Designing an antibody Fv against a Fibrobacter tRNA-ribosyltransferase family protein

The binder covered a largely helical surface, rich in leucines and bordered by polar and charged residues, on a tRNA-ribosyltransferase family protein from uncultured Fibrobacter sp. All structures and outcomes here were computed, and none was measured.

Target sequence: MKTPPPPTLQCRGVGTPWNLPELIKRGVDMFDCILPAKNAQDGLVYTSRGVLRYKNAKFADDNRPLDPECDCHCCRNYTRAYVRHLFKTKEPLGWTLSTLHNLHFYLHLMQQARDHIEAGDFEDWSDKIIPQLQQEAE

Starting Fv: VH: EVQLVESGGGLVQPGGSLRLSCAASGFTLSDYFETWVRQAPGKGLEWVSVIFMDGSTNYADSVKGRFTISRHNSKNTLFLQMNSLRAEDTAVYYCARYNFELAMDVWGQGTTVTVSS VL: DIQMTQSPSSLSASVGDRVTITCRASQSIGPFLNWYQQKPGKAPKLLIFAGMLLHTGAPSRFSGSGSGTDFTLTISSLQPEDFATYYCQQSDLDLGMTFGQGTKLEIK

Co-folded model of the target and the binder:
Amino acid sequence: MKTPPPPTLQCRGVGTPWNLPELIKRGVDMFDCILPAKNAQDGLVYTSRGVLRYKNAKFADDNRPLDPECDCHCCRNYTRAYVRHLFKTKEPLGWTLSTLHNLHFYLHLMQQARDHIEAGDFEDWSDKIIPQLQQEAE
Amino acid sequence: EVQLVESGGGLVQPGGSLRLSCAASGFTLSDYFETWVRQAPGKGLEWVSVIFMDGSTNYADSVKGRFTISRHNSKNTLFLQMNSLRAEDTAVYYCARYNFELAMDVWGQGTTVTVSS
Amino acid sequence: DIQMTQSPSSLSASVGDRVTITCRASQSIGPFLNWYQQKPGKAPKLLIFAGMLLHTGAPSRFSGSGSGTDFTLTISSLQPEDFATYYCQQSDLDLGMTFGQGTKLEIK
């Protein structure tokens, strides 16, 4: 499979999820679906509890979803151990599931950010959520 | 329980205007992306327009400048305003919900627009 | 815009047959391809999303494969209710929401 050119892509500003001002400004129309796939290919998924490096051996028997608070297809149906196994055996489903999760996570976070702007508590919310997003998830 | 219902189709002369409605029940439109897809008689599906969660929009080149998608959150209703209608706009128009897995998982039944003299 | 080309345009098959339909994107779309089924006079129904994931409620005889540019929908054993038109659709938000031209599956 030919990867798209590393997307030296114009929508790269959606990089990490904790760059909330950029996430809000760019919105969905600047969002490149390939960017969540690239992040997942690097072994990173984002969760409500922080960054999860799903390739790590400590997840080999972890039967939790990638993010217990997420309702994406992957989190509803698959475990960390299973996604890690798919990655190790080079099954395409592994990359598809982790990419789908990252995409869902970004879109949900965009929704939350806009809701908090409308509610007038964005700065308080962002102060709480950014450290959670930046930590390493267990 | 989750439904979309289109209305507002009909017969219109070239150059005329028509507004389609799409009423949602069982979910909140602003939590998703919504789209219009049309199908000319005997032809395939053609994407027309999308409105995103933040209210930004995009259009197929064939309708850009003539059609406007909008969403009225208090009414939980999606609209497509169609101006400067042409014969080639004749189609069944569907509204669809585009979910966070980027798939159109809920469709309306369609409403028919006929543009002829 | 991305071009989505389905093959074949039409296909005749018998109940019980294994059927494959292909879809080619003019540039890479990662896994972001959906398959829909449409019966005459009805709205399309989602079958497969993200290239290979079965939508809730779709029959398990349907499966999808592929990523990048080349995708396949497979029906492992055709049932009478599967005679319909099938559409692929790329779902990358930057690239439009382009459908393939359709594949009509008819009873032999």
């Amino acid at each position: 499979m030919k990867t798209p050119p590393p997307p030296t892509l114009q929508c790269r500003g959606v990089g990490t999820p904790w760059n909330l001002p950029e996430l809000i400004k760019r919105g969905v129309d600047m969002f490149d679906c390939i960017l969540p796939a690239k992040n997942a290919q690097d072994g990173l998924v984002y969760t409500s509890r922080g960054v999860l490096r799903y390739k790590n051996a400590k997840f080999a028997d972890d039967n939790r979803p990638l993010d217990p608070e997420c309702d994406c297809h992957c989190c509803r149906n698959y475990t960390r151990a299973y996604v890690r196994h798919l990655f190790k055996t080079k099954e395409p489903l592994g990359w598809t599931l982790s990419t789908l999760h990252n995409l869902h996570f970004y879109l949900h976070l965009m929704q939350q950010a806009r809701d908090h702007i409308e509610a007038g508590d964005f700065e308080d919310w962002s102060d709480k959520i950014i450290p959670q997003l930046q930590q390493e998830a267990e | 329980e989750v439904q979309l219902v289109e209305s507002g189709g009909g017969l219109v002369q070239p150059g005329g205007s028509l507004r389609l409605s799409c009423a949602a029940s069982g979910f909140t439109l602003s939590d998703y992306f919504e789209t219009w897809v049309r199908q000319a008689p005997g032809k395939g599906l053609e994407w027309v327009s999308v409105i995103f969660m933040d209210g930004s929009t995009n259009y197929a080149d064939s309708v850009k400048g003539r059609f406007t998608i909008s969403r009225h959150n208090s009414k939980n209703t999606l609209f497509l305003q169609m101006n400067s209608l042409r014969a080639e706009d004749t189609a069944v128009y569907y509204c669809a919900r585009y979910n966070f897995e980027l798939a159109m998982d809920v469709w309306g039944q369609g409403t028919t627009v006929t543009v002829s003299s | 815009d991305i071009q989505m080309t389905q093959s074949p345009s039409s296909l005749s098959a018998s109940v019980g047959d294994r059927v494959t339909i292909t879809c080619r994107a003019s540039q890479s779309i990662g896994p972001f391809l959906n398959w829909y089924q449409q019966k005459p006079g009805k709205a399309p129904k989602l079958l497969i999303f993200a290239g290979m994931l079965l939508h809730t409620g779709a029959p398990s005889r349907f499966s999808g494969s592929g990523s990048g540019t080349d995708f396949t929908l497979t029906i492992s054993s055709l049932q009478p209710e599967d005679f319909a038109t099938y559409y692929c659709q790329q779902s990358d938000l930057d690239l439009g929401m382009t459908f393939g031209q359709g594949t009509k599956l008819e009873i032999k």

Residues were numbered sequentially along each chain, not by an antibody scheme. Each mutant was made from the best design so far, called the template.

Heavy-chain F33W enlarged a CDR-H1 ring that rested on target L107. Incorporating it was predicted to reduce affinity sharply, and F33 stayed. No reliable binding mode emerged, possibly because the indole did not fit the space.

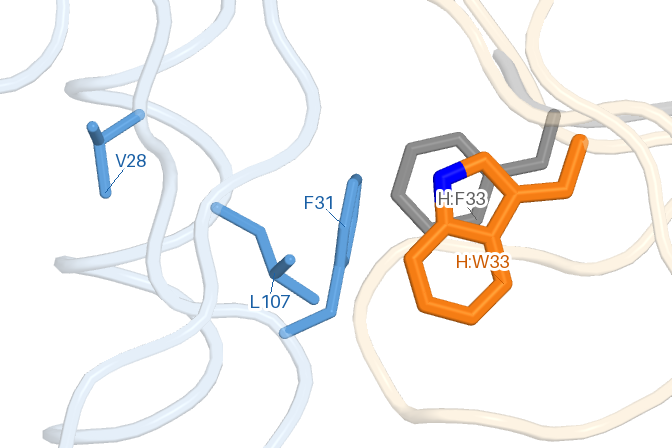
Heavy-chain F33W near target V28, F31 and L107, with the old side chain gray, the new one orange and target residues blue. The close-ups each come from a single predicted structure, whose polar contacts are dashed; the text goes by what most predictions agree on, which may be fewer bonds.

Light-chain P31I replaced a CDR-L1 proline that touched target W95. Under this variant, the modelled interaction was favoured, and it became the template. Isoleucine kept W95 and reached target T96 and T99, although light-chain F32 lost T99. The branched nonpolar side chain probably covered this helix more fully than the compact proline ring.

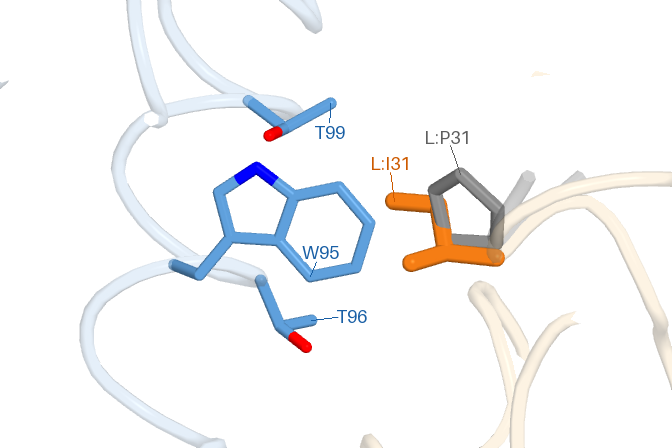
Light-chain P31I beside target W95, T96 and T99.

The D31Y/G96L mutant changed heavy-chain D31, hydrogen-bonded to target Q111, and light-chain G96, which had no consistent target contact. The pair was estimated to leave binding about the same and was not kept. Tyrosine lay against Q111 and hydrogen-bonded to target D115, while leucine found no partner. Contacts with target R114 and D32 disappeared elsewhere. Trading one hydrogen bond for another may have brought little net gain.

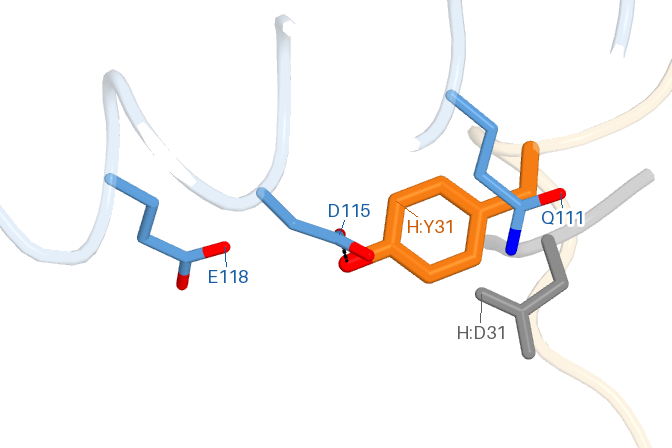
Heavy-chain D31Y with target Q111, D115 and E118.

Light-chain F49Y added a hydroxyl to a framework ring seated against target H73 and L100. The binder with F49Y was a weaker predicted hit than the template and was dropped. Tyrosine hydrogen-bonded to H73 in place of that packing, the binder shifted, and the heavy chain lost packing against target H73 and R114. The new bond apparently did not repay the lost nonpolar contact.

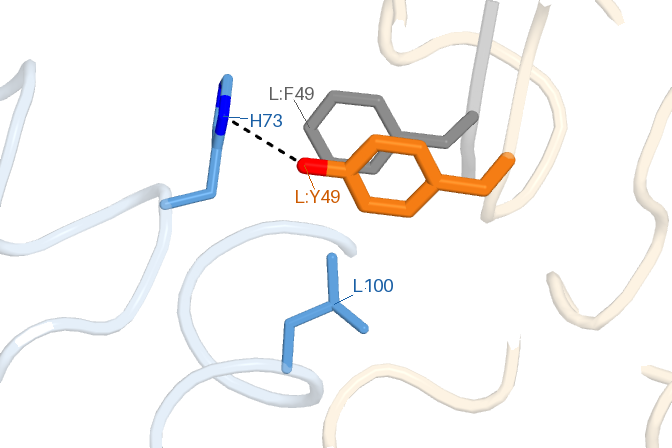
Light-chain F49Y next to target H73 and L100.

Light-chain L53N put an amide in CDR-L2, where leucine had touched target H73, T96 and L97. Incorporating it was expected to reduce affinity greatly, so L53 remained. The binder could not be placed with confidence. Burying a polar group without suitable hydrogen-bond partners was a likely cost.

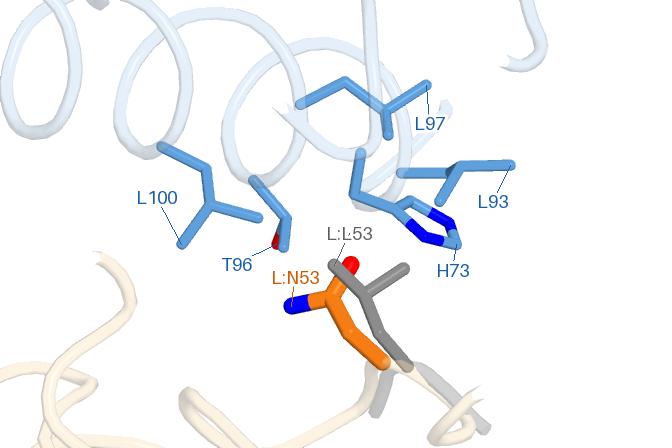
Light-chain L53N laid onto the template's pose, among target H73, T96, L97 and L100.

Light-chain F32M exchanged a CDR-L1 ring lying on target L103 for a flexible side chain. Under this variant, the computed interaction was strongly disfavoured, and the template stood. With no dependable complex to inspect, the reason was uncertain, but methionine may have lacked the ring's flat, rigid surface.

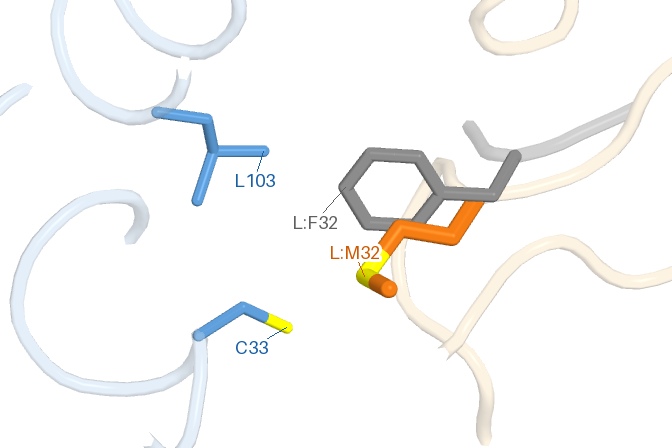
Light-chain F32M with target C33 and L103.

Light-chain F49P removed the framework ring that met target H73 and L100. The model estimated that it diminished binding severely, and it was discarded. No trustworthy pose was found. Besides giving up the ring, proline may have distorted the strand leading into CDR-L2.

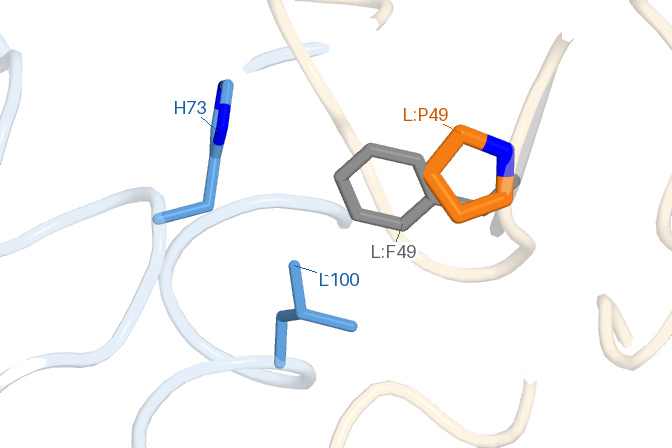
Light-chain F49P superimposed on the template's pose, beside target H73 and L100.

Heavy-chain D54F replaced a CDR-H2 aspartate that touched target R114 and, in the starting design, lay near target D29. This binder was a stronger predicted hit and became the template. The ring settled against target I24, M110 and R114. The pose shifted, giving heavy-chain S30 and D31 new polar bonds to R114, and D31 a backbone bond to target Q111, while some packing at target H73 and D32 was lost. Covering a nonpolar patch and removing an acid near another acid may both have helped.

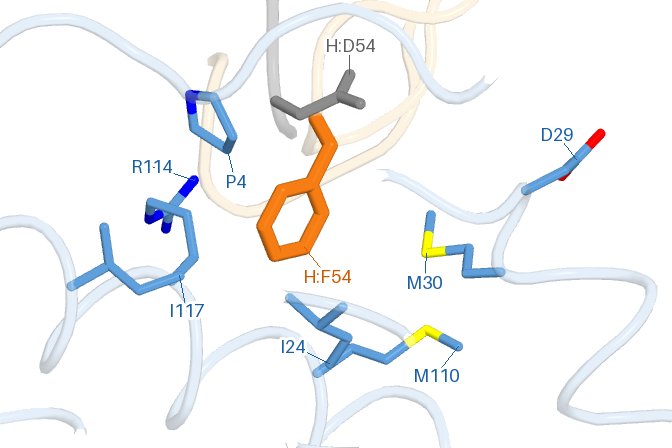
Heavy-chain D54F among target I24, D29, M110 and R114.

Heavy-chain E101Q neutralised a CDR-H3 glutamate that hydrogen-bonded to the backbone of target H73 and touched target L100. Incorporating it was predicted to cut affinity drastically, and E101 was retained. The mutant had no convincing bound arrangement, suggesting that the backbone bond depended on a charged acceptor.

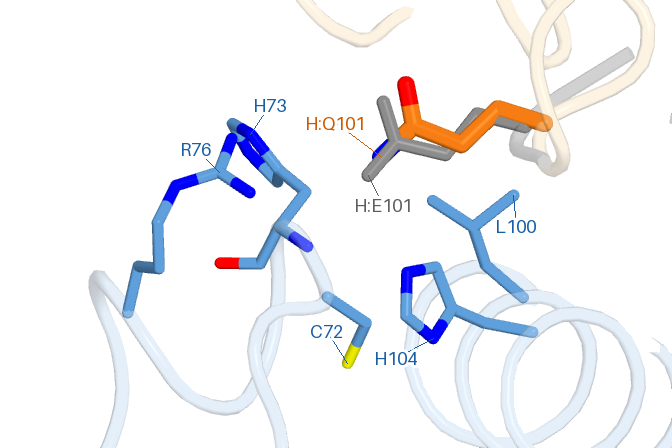
Heavy-chain E101Q laid onto the template's pose, near target H73, R76 and L100.

Light-chain L53V shortened the leucine that contacted target H73, T96 and L97. Under this variant, the modelled interaction was essentially unaffected, and the template stayed. Valine reached only H73. Heavy-chain E101 lost its backbone bond, while heavy-chain S30 and S56 gained contacts with target R114 and D29. Set beside L53N, this suggested that nonpolar character mattered more than reach. It also implied that the backbone bond alone did not explain E101Q.

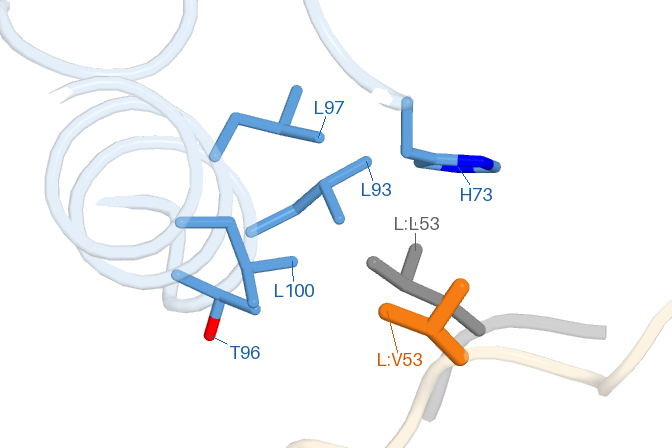
Light-chain L53V with target H73, T96 and L97.

Light-chain M52S trimmed a CDR-L2 methionine that spanned target P92, L93 and T96. It was estimated to diminish binding and was not carried forward. Serine only grazed T96, and other light-chain contacts with target K38 and L100 vanished, including a salt bridge. It was probably too short and polar to cover this patch.

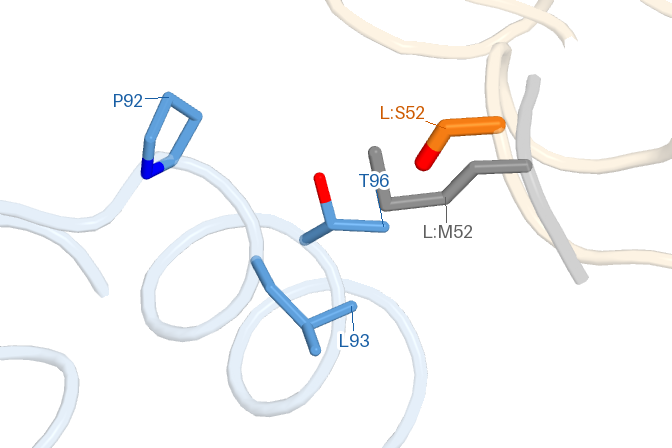
Light-chain M52S facing target P92, L93 and T96.

Heavy-chain F100I replaced a CDR-H3 ring that lay across target H104, L107, H108 and Q111. The resulting binder was a weaker computed hit, so F100 stayed. Isoleucine retained H104 and L107 only. Its branching close to the backbone may have fitted this loop poorly.

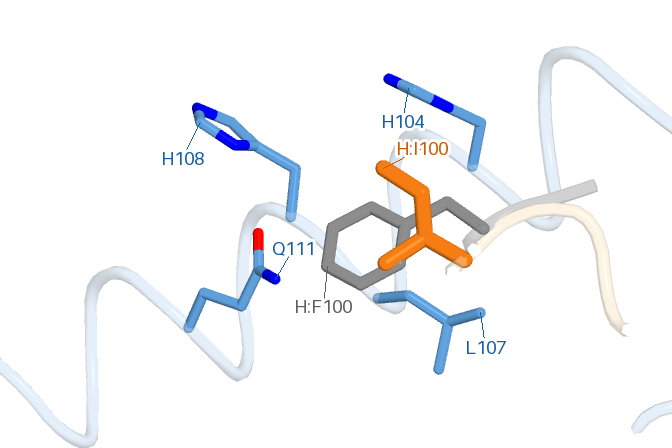
Heavy-chain F100I against target H104, L107, H108 and Q111.

Heavy-chain S30R/F52L changed a CDR-H1 serine that made a backbone hydrogen bond with target R114, and a CDR-H2 ring touching target F31. Incorporating both was predicted to boost affinity, and this mutant became the template. Arginine kept the backbone bond and formed salt bridges with target D115 and E118, despite the nearby positive charge of R114. Leucine touched target M30 as well as F31. Heavy-chain D31 lost its backbone bond to target Q111 but no longer crowded the like-charged D115. Charge pairing, broader packing or both could have contributed, as neither replacement was tried alone.

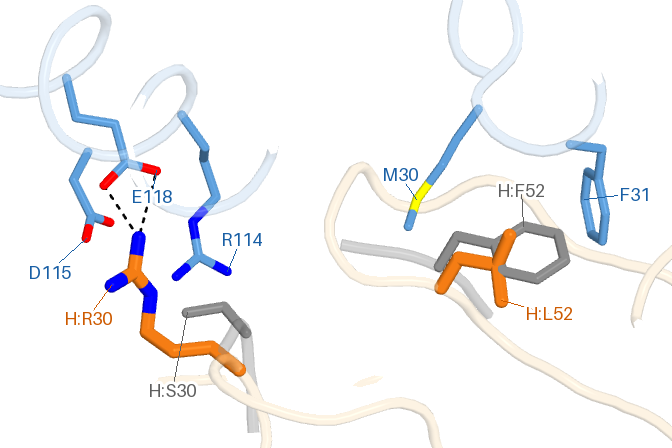
Heavy-chain S30R/F52L with target M30, F31, R114, D115 and E118.

Heavy-chain T57A altered a CDR-H2 threonine without lasting target contact. Under this variant, the predicted interaction was about unchanged, and T57 was kept. Alanine did not engage the target either, which probably explained the indifference, although heavy-chain M53 gained contact with target R114.

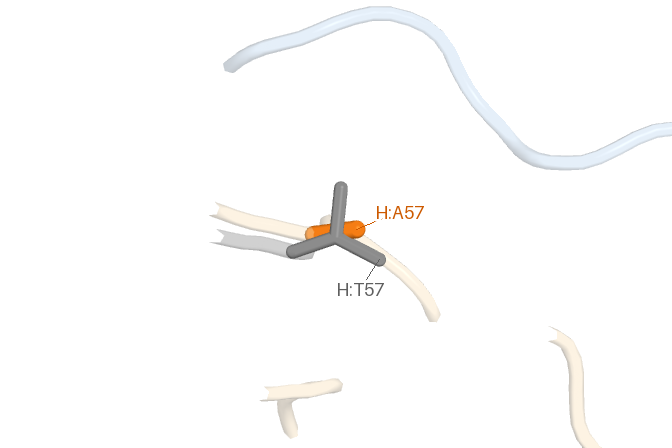
Heavy-chain T57A, with no target residue close enough to draw.

Heavy-chain F100L replaced the ring that now touched target H104, L107 and Q111. The model estimated no clear change in binding, and the template held. Leucine contacted only L107, even less than isoleucine had, so contacts did not explain their different outcomes. Branching farther from the backbone may have been easier to accommodate, though the templates also differed.

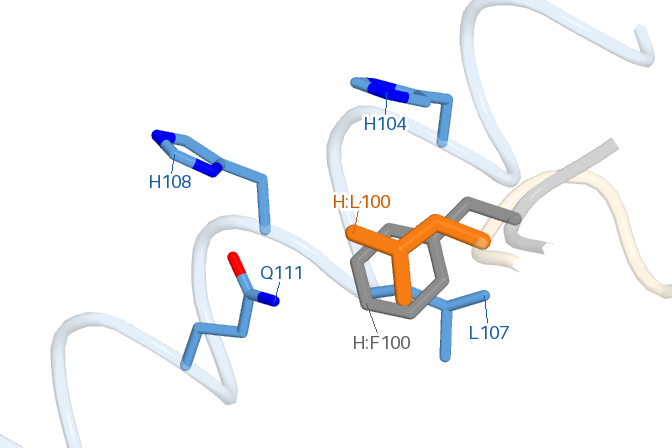
Heavy-chain F100L beside target H104, L107, H108 and Q111.

Light-chain G30I added a side chain to a CDR-L1 position that had no regular target partner. The binder with G30I was a predicted hit comparable to the template and was not adopted. Isoleucine reached target I34, A37 and W95, and the heavy chain gained contacts with target D29 and R114, but light-chain L93 lost target F31. That loss, or the loss of glycine's backbone freedom, may have offset the gains.

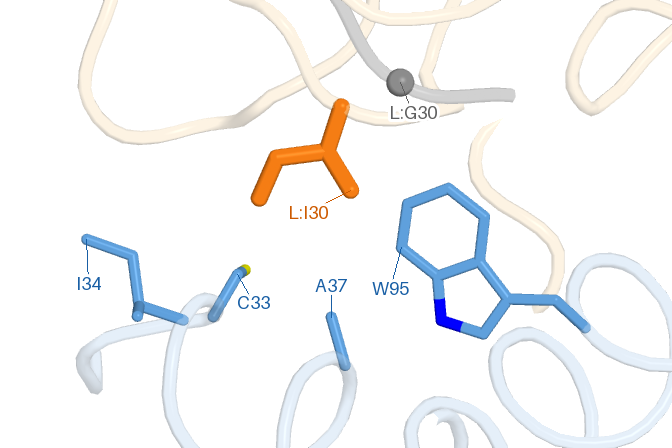
Light-chain G30I near target I34, A37 and W95.

The best design carried light-chain P31I and heavy-chain S30R/F52L/D54F. It was predicted to bind far better than the starting Fv, with a confidently modelled interface.

Final Fv: VH: EVQLVESGGGLVQPGGSLRLSCAASGFTLRDYFETWVRQAPGKGLEWVSVILMFGSTNYADSVKGRFTISRHNSKNTLFLQMNSLRAEDTAVYYCARYNFELAMDVWGQGTTVTVSS VL: DIQMTQSPSSLSASVGDRVTITCRASQSIGIFLNWYQQKPGKAPKLLIFAGMLLHTGAPSRFSGSGSGTDFTLTISSLQPEDFATYYCQQSDLDLGMTFGQGTKLEIK

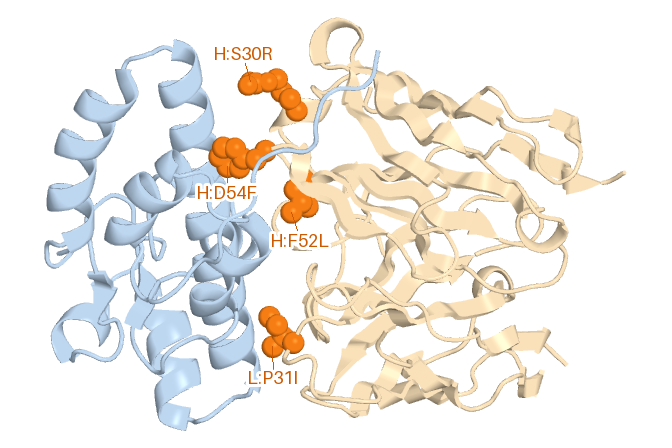
The final complex, with the target pale blue, the binder pale orange and side chains differing from the start as orange spheres.

Overall, the predictions favoured nonpolar coverage of the target helices, with complementary charge at the edge. In the light chain, that meant isoleucine at 31 against target W95, T96 and T99, phenylalanines at 32 and 49 against target L103 and L100, a long nonpolar side chain at 52, and leucine or valine at 53. In the heavy chain, they favoured phenylalanine at 33 by target L107, phenylalanine at 54 by target I24 and M110, phenylalanine or leucine at 100, and glutamate at 101 by target H73. Heavy-chain R30, facing target D115 and E118, was favoured together with heavy-chain L52.

The predictions argued against small polar residues at light-chain 52 and 53, tyrosine or proline at light-chain 49, and methionine at light-chain 32. In the heavy chain, they argued against tryptophan at 33, isoleucine at 100 and glutamine at 101. Extra contacts alone did not ensure better predicted binding.